Q: What surface does this nanobody cover on its target, a ribonuclease P protein component from an unclassified Demequina?
Target: MRRGSRSGRKTMVVYVERTGDASSIAGFAVSRAVGVAVVRNRVKRRLRAIAAELLPTLPAGTHLVVRALPPAAGSSYETLRRDLRDAASSALRKASL
Starting nanobody: QVQLVESGGALVQPGGSLRLSCAASGFTGPLNIVRWYRQAPGKEREWVAGMNRRLLFTSYEDSVKGRFTISRDDARNTVYLQMNSLKPEDTAVYYCNVLEDRNYWGQGTQVTVSS

Modelled complex:
């Protein structure tokens, strides 16, 4: 049974992997295609804040990796929240199969 | 004072259903991050399900997916765990957990699945 999966939205791709670790963690990848360093850092900080809100409700030992896509730079915080939530939910459903 | 009270635990036959409630009082608004845990005799407490109201997000431990469902009634500040297709392995004390400024725990409700 596959333990890792991914799901994409307009602003990002979210990867989910179930591990044997006791805690859940989140990682972020924001490529140069998203923008200059200031823009990339802002996107990363916003995604980190959203992920921190989500992590307490994930299964123990869940690794969440968020890869930002170019539209993330111009998107509102609420759009990023919706995309992260929806992509994570979809990826978790796929991983449980 | 902040309080969480679980209820709805009972003795039920395999294949049966139960609905657990977690009634919250003393909180200033609707519950946001609510988790269900369970502890079987002689075992460590384990995570079962989680809900984040603001994110409209729920998640479940693999062994209960498709059988258990979290829901809520914001007017009563109550969260539910609907448990269907119960198995003997689901026998445990079930605990509600609310995460706000700290972890808040209820005292638990006993679920026993036995023929």
């Amino acid at each position: 049974m596959r333990r890792g999966s991914r799901s994409g939205r307009k602003t990002m791709v979210v990867y989910v992997e179930r591990t044997g670790d006791a805690s859940s963690i989140a990682g972020f990848a924001v490529s140069r295609a998203v923008g200059v360093a200031v823009v990339r850092n802002r996107v990363k900080r916003r995604l980190r804040a959203i992920a921190a809100e989500l992590l307490p409700t994930l299964p123990a030992g869940t690794h969440l990796v968020v890869r930002a896509l170019p539209p993330a730079a111009g998107s509102s915080y609420e759009t990023l929240r919706r995309d992260l939530r929806d992509a994570a939910s979809s990826a978790l459903r796929k991983a449980s199969l | 004072q902040v309080q969480l009270v679980e209820s709805g635990g009972a003795l039920v036959q395999p294949g049966g259903s139960l609905r657990l409630s977690c009634a919250a009082s003393g909180f200033t608004g609707p519950l946001n991050i609510v988790r269900w845990y369970r502890q079987a005799p002689g075992k460590e407490r384990e995570w079962v399900a989680g809900m984040n109201r603001r994110l409209l997000f729920t998640s479940y431990e693999d062994s209960v997916k498709g059988r258990f469902t979290i829901s809520r009634d914001d007017a009563r500040n109550t969260v539910y765990l609907q448990m269907n297709s119960l198995k003997p392995e689901d026998t445990a004390v079930y605990y509600c957990n609310v995460l706000e400024d700290r972890n808040y725990w209820g005292q638990g409700t006993q679920v026993t699945v036995s023929s």

A: Mainly two helical stretches of the target, around E53 to T57 and R81 to L92, plus adjoining loops. The binder's CDR2 supplies much of the contact. All structures and outcomes here are computed, and none comes from an assay. Numbering is sequential along each chain, with no antibody scheme. Mutations are always in the binder, and each step is compared with the running best.

Q: Suppose R54Q and F57L were present in CDR2. Would the nanobody become a poorer binder?

A: Yes, a poorer one is predicted, with no reliable pose. R54 forms a salt bridge with target E53, while F57 lies against target L54, T57, L58, R85 and S89. Losing either the charge or the broad ring could be responsible.

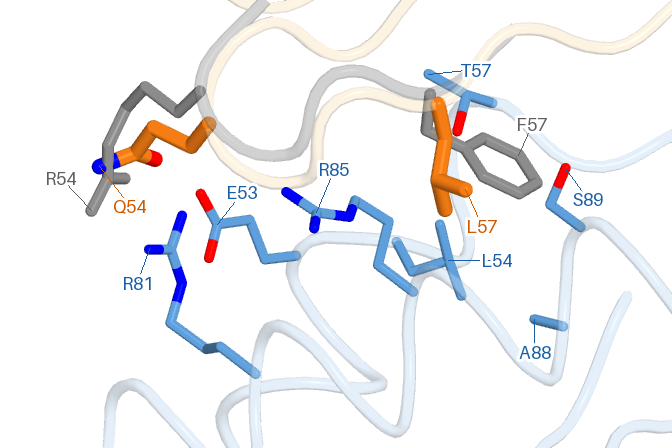
R54Q and F57L near target E53, L54 and R85, with old side chains gray, new ones orange and target residues blue. Here and below, any dashes link polar atoms that lie close in one sampled model; the discussion ignores those that don't recur across predictions.

Q: Verdict on L56D, in CDR2?

A: Beneficial, as predicted, and it joins the running best. Both residues only graze target R85, so contacts don't explain the gain. An acid may suit that positively charged neighborhood.

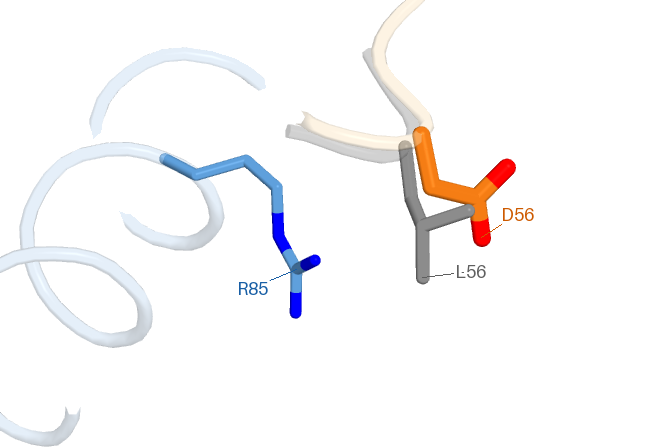
L56D beside target R85.

Q: What are I33L and N52D likely to do to binding?

A: Likely diminish it greatly. I33 in CDR1 rests on target P56 and T57, and N52 in CDR2 hydrogen-bonds to the backbone of target E53. The variant has no dependable pose. Aspartate lacks asparagine's donor group and leucine branches differently, so either could disturb the fit.

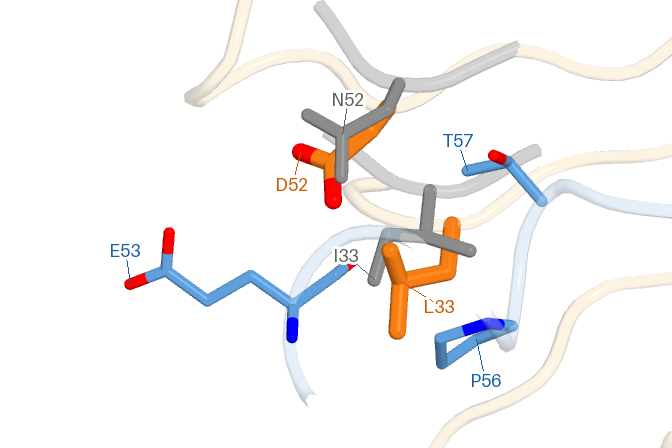
I33L and N52D near target E53, P56 and T57.

Q: Might the L55W variant be expected to bind more poorly?

A: Yes, much poorer binding is expected. L55 in CDR2 nestles against target E53, L54 and R81, and its backbone hydrogen-bonds to target R85. Tryptophan yields no convincing pose, perhaps because the loop as it stands cannot accommodate it.

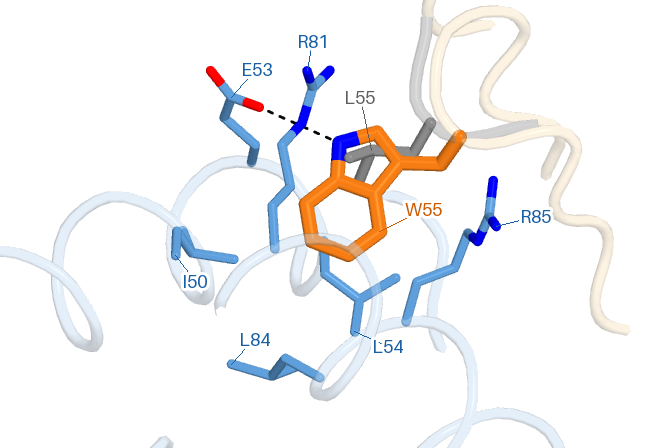
L55W among target E53, L54, R81 and R85.

Q: Can you tell me whether F57Y improves or worsens predicted binding?

A: It worsens it sharply, leaving the placement uncertain. F57 sits in a largely nonpolar patch that includes target L54 and L58, where an added hydroxyl may lack room or a partner.

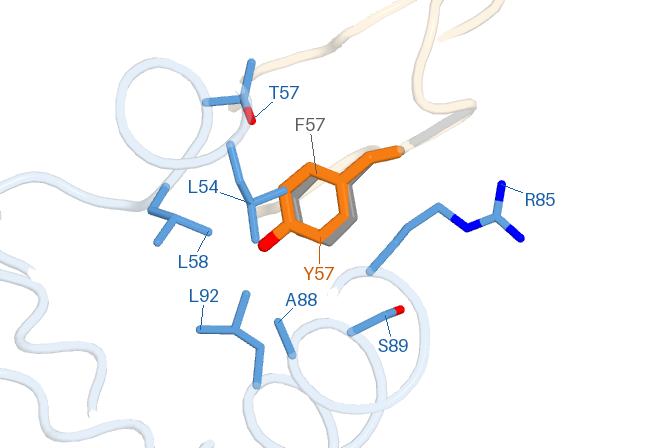
F57Y near target L54, L58, R85 and S89.

Q: Suppose N52H and L99W were present. Would binding suffer?

A: Yes, badly, in the prediction. N52 bonds to the backbone of target E53 and touches target T57, while L99 in CDR3 leans on target P56. No trustworthy pose emerges. Both replacements are bulkier, but their effects can't be separated.

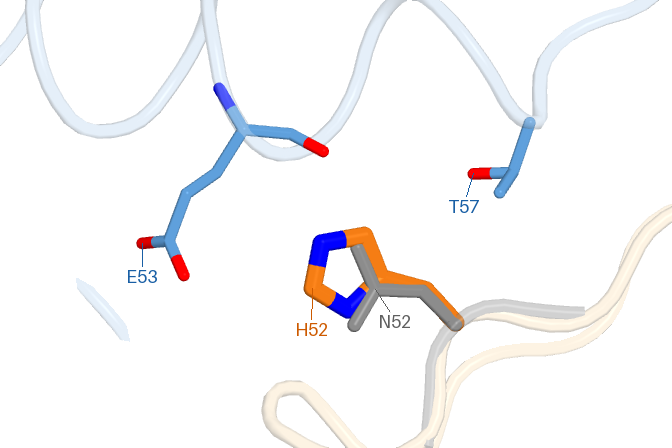
N52H beside target E53 and T57.

Q: Verdict on G50L, in CDR2?

A: Predicted to be strongly detrimental. G50 just brushes target T57, and leucine gives no settled pose. There may be little space here for a side chain.

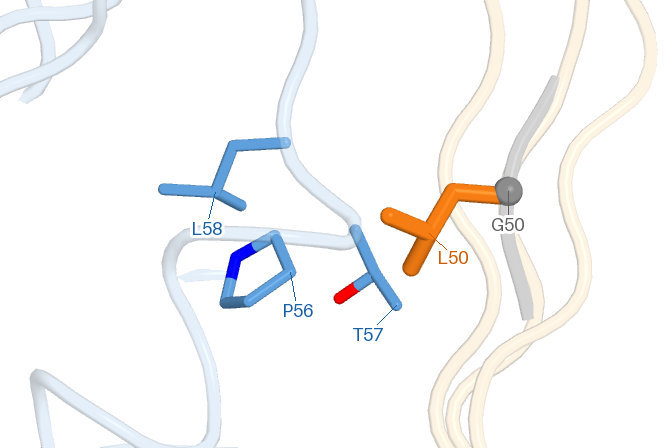
G50L near target P56, T57 and L58.

Q: What's R54L likely to do to binding?

A: Likely weaken it severely, with no clear pose. In the running best, R54 only skims target E53 and R81, so direct contacts explain little. Its charge may still matter near that glutamate.

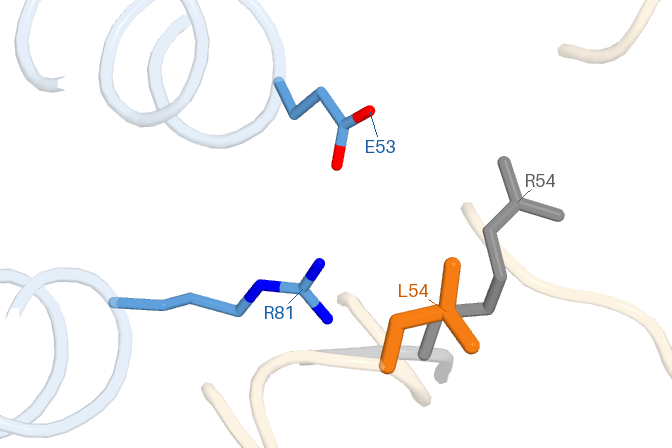
R54L near target E53 and R81.

Q: Might the R54K variant be expected to bind more poorly?

A: No, binding should be similar, and the running best keeps R54. Lysine retains a faint contact with target R81, though binder N52 stops packing against target T57. Set beside leucine, this suggests that a long, positive side chain suits the position.

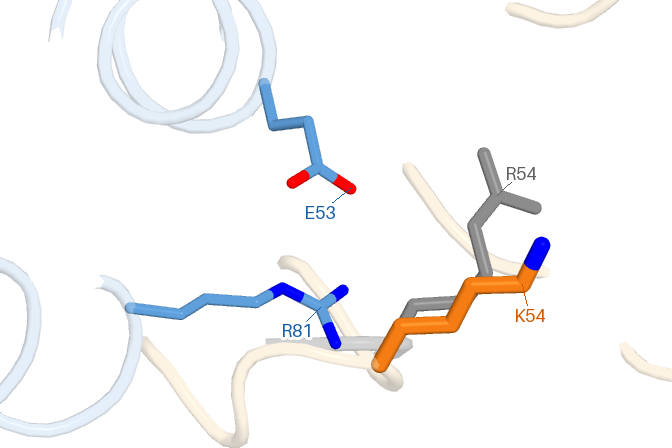
R54K near target E53 and R81.

Q: Does S59I, in CDR2, improve or worsen predicted binding?

A: It improves it greatly and is carried forward. Serine hydrogen-bonds to the backbone of target T57, whereas isoleucine packs against target L58, L92 and L97. Covering those leucines plausibly outweighs the lost bond. Binder N52 also gains a hydrogen bond to target T57, and framework D62 trades a salt bridge with target R18 for packing and a backbone bond with target L97.

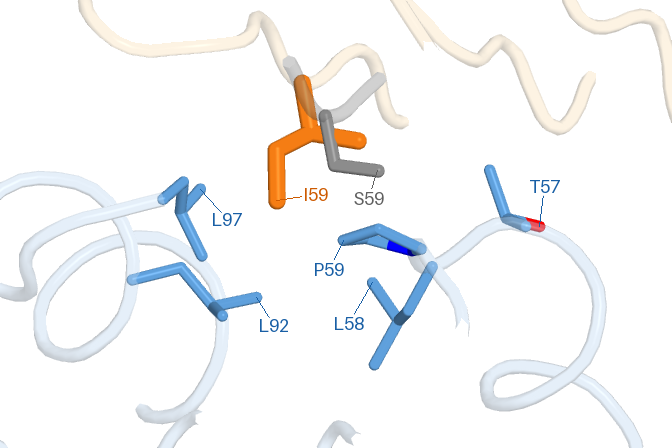
S59I among target L58, L92 and L97.

Q: Suppose L55W were present now, alongside I59. Would this be a poorer binder?

A: Yes, a far poorer one is predicted, again without a reliable pose. L55 still packs on target E53, L54 and R81, and the new contacts at binder position 59 apparently don't help tryptophan fit.

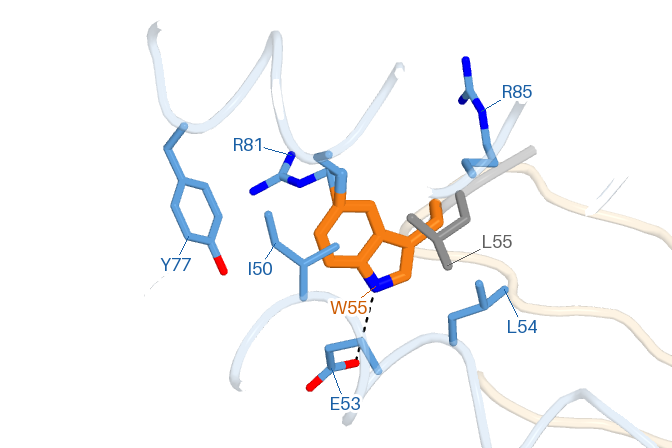
L55W near target I50, E53, L54 and R85.

Q: Verdict on I33M with I59V?

A: Very detrimental, by prediction. Methionine keeps the contact with target P56. Valine holds target L58 and L92 but misses L97, and binder D62 stops packing there too, although binder K65 gains a bond to the backbone of target L92. Valine's shorter reach is a plausible cause, but methionine may contribute.

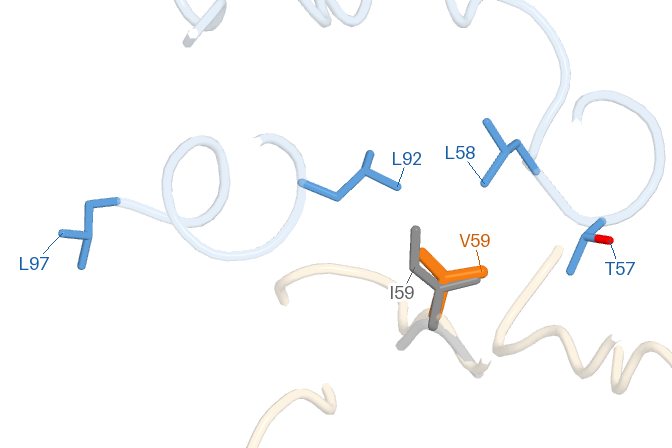
I59V near target L58, L92 and L97.

Q: What's G50Q likely to do to binding?

A: Likely reduce it drastically. Glycine's light touch on target T57 gives way to an unresolved pose. A flexible polar side chain seems to fit no better than leucine.

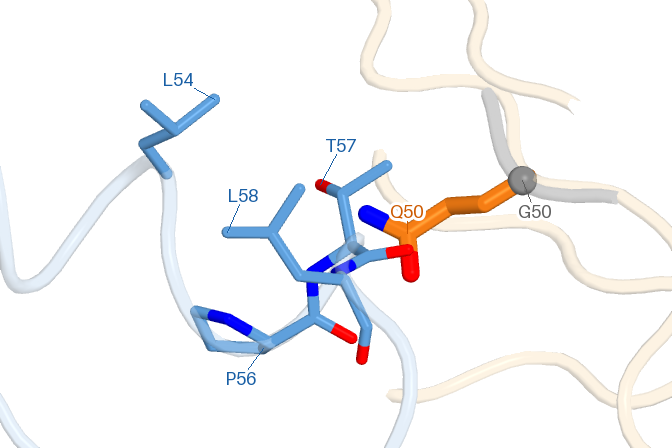
G50Q near target P56, T57 and L58.

Q: Might R54S with L55Q be expected to bind more poorly?

A: Yes, far more poorly, and no firm pose is predicted. R54's backbone bonds to target R81, and L55 packs on target E53, L54 and R81. The pair removes both a positive charge and a hydrophobic anchor, and either loss could matter.

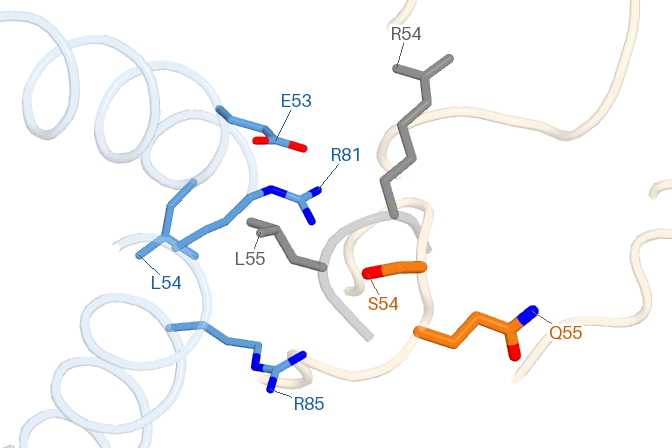
R54S and L55Q near target E53, L54, R81 and R85.

Q: Can you tell me whether G50D improves or worsens predicted binding?

A: It worsens it greatly, with no credible pose. Nonpolar, polar and acidic replacements all fare alike, which suggests that the close approach to target T57, or the loop's shape, needs glycine.

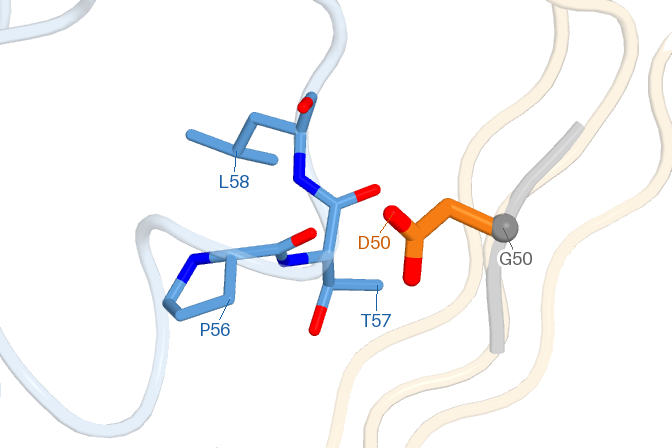
G50D near target P56, T57 and L58.

Q: Suppose M51Y and L55Q were present in CDR2. Would binding be poorer?

A: Yes, it is predicted to be much poorer. Position 51 only grazes target T57 either way. Q55 touches target E53 and bonds through its backbone to target R81, but loses leucine's contacts with target L54 and R85. The pose shifts: binder R35 and W47 find new contacts, while N52 lets go of target T57. Lost hydrophobic packing may be the cause, though tyrosine could share the blame.

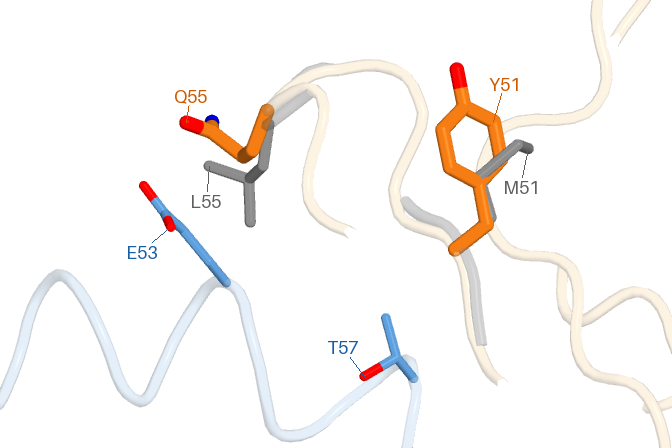
M51Y and L55Q near target E53 and T57.

Q: Verdict on D56E?

A: Neutral in the prediction, so D56 stays. The longer glutamate forms a salt bridge with target R85, which aspartate hardly reaches. An exposed ion pair may add little, since water competes for both charges.

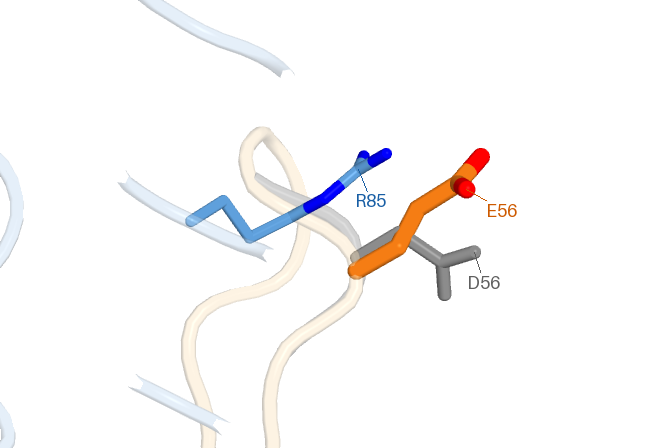
D56E beside target R85.

Q: What are L55W and F57L together likely to do to binding?

A: Likely enhance it, and both enter the running best. W55 gives up leucine's contact with target R81 but packs on target I50, E53, L54, L84 and R85, and hydrogen-bonds to E53. L57 touches only target S89 and R93, withdrawing from the patch around target L54 that phenylalanine covered. Binder D56 gains a backbone bond to target R93, while binder R54 and D62 lose hydrogen bonds. Since L55W alone fares so badly in the same background, the smaller residue at 57 probably makes room for it.

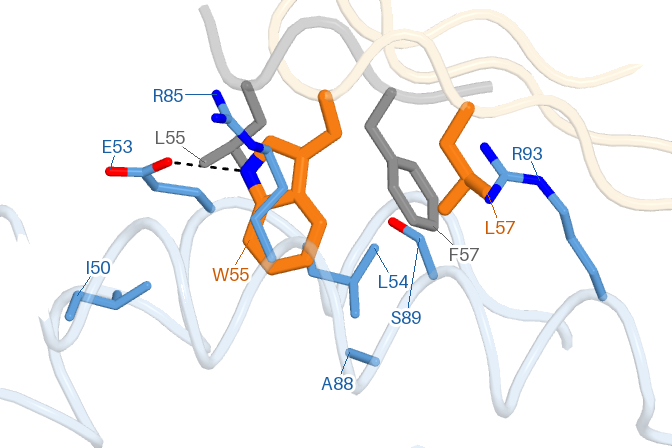
L55W and F57L among target I50, E53, L54, R85, S89 and R93.

Q: Which design is best overall?

A: The one carrying L55W, L56D, F57L and S59I. It is predicted to bind far better than the start, with a confidently modelled interface.
Final nanobody: QVQLVESGGALVQPGGSLRLSCAASGFTGPLNIVRWYRQAPGKEREWVAGMNRRWDLTIYEDSVKGRFTISRDDARNTVYLQMNSLKPEDTAVYYCNVLEDRNYWGQGTQVTVSS

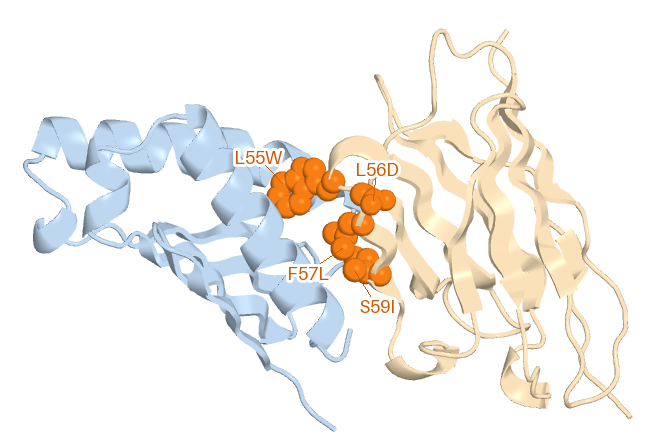
The final complex, with the target pale blue, the binder pale orange and side chains that differ from the start as orange spheres.

Q: So what does this target want from a binder?

A: The predictions favor two hydrophobic anchors in CDR2: isoleucine at 59 against target L58, L92 and L97, and tryptophan at 55 against target I50, L54 and L84, provided leucine replaces phenylalanine at 57. They also favor glycine at 50, arginine or lysine at 54 and an acid at 56. Binder N52 holds target E53 and T57, while binder I33, R35 and L99 meet target P56. These are best retained, although the evidence for 33, 52 and 99 comes from paired mutations and 35 is never varied.

The predictions argue against side chains at 50, leucine at 54, tyrosine at 57 and tryptophan at 55 beside F57. Glutamine at 55 and valine at 59 also look risky, though each appears only in combination.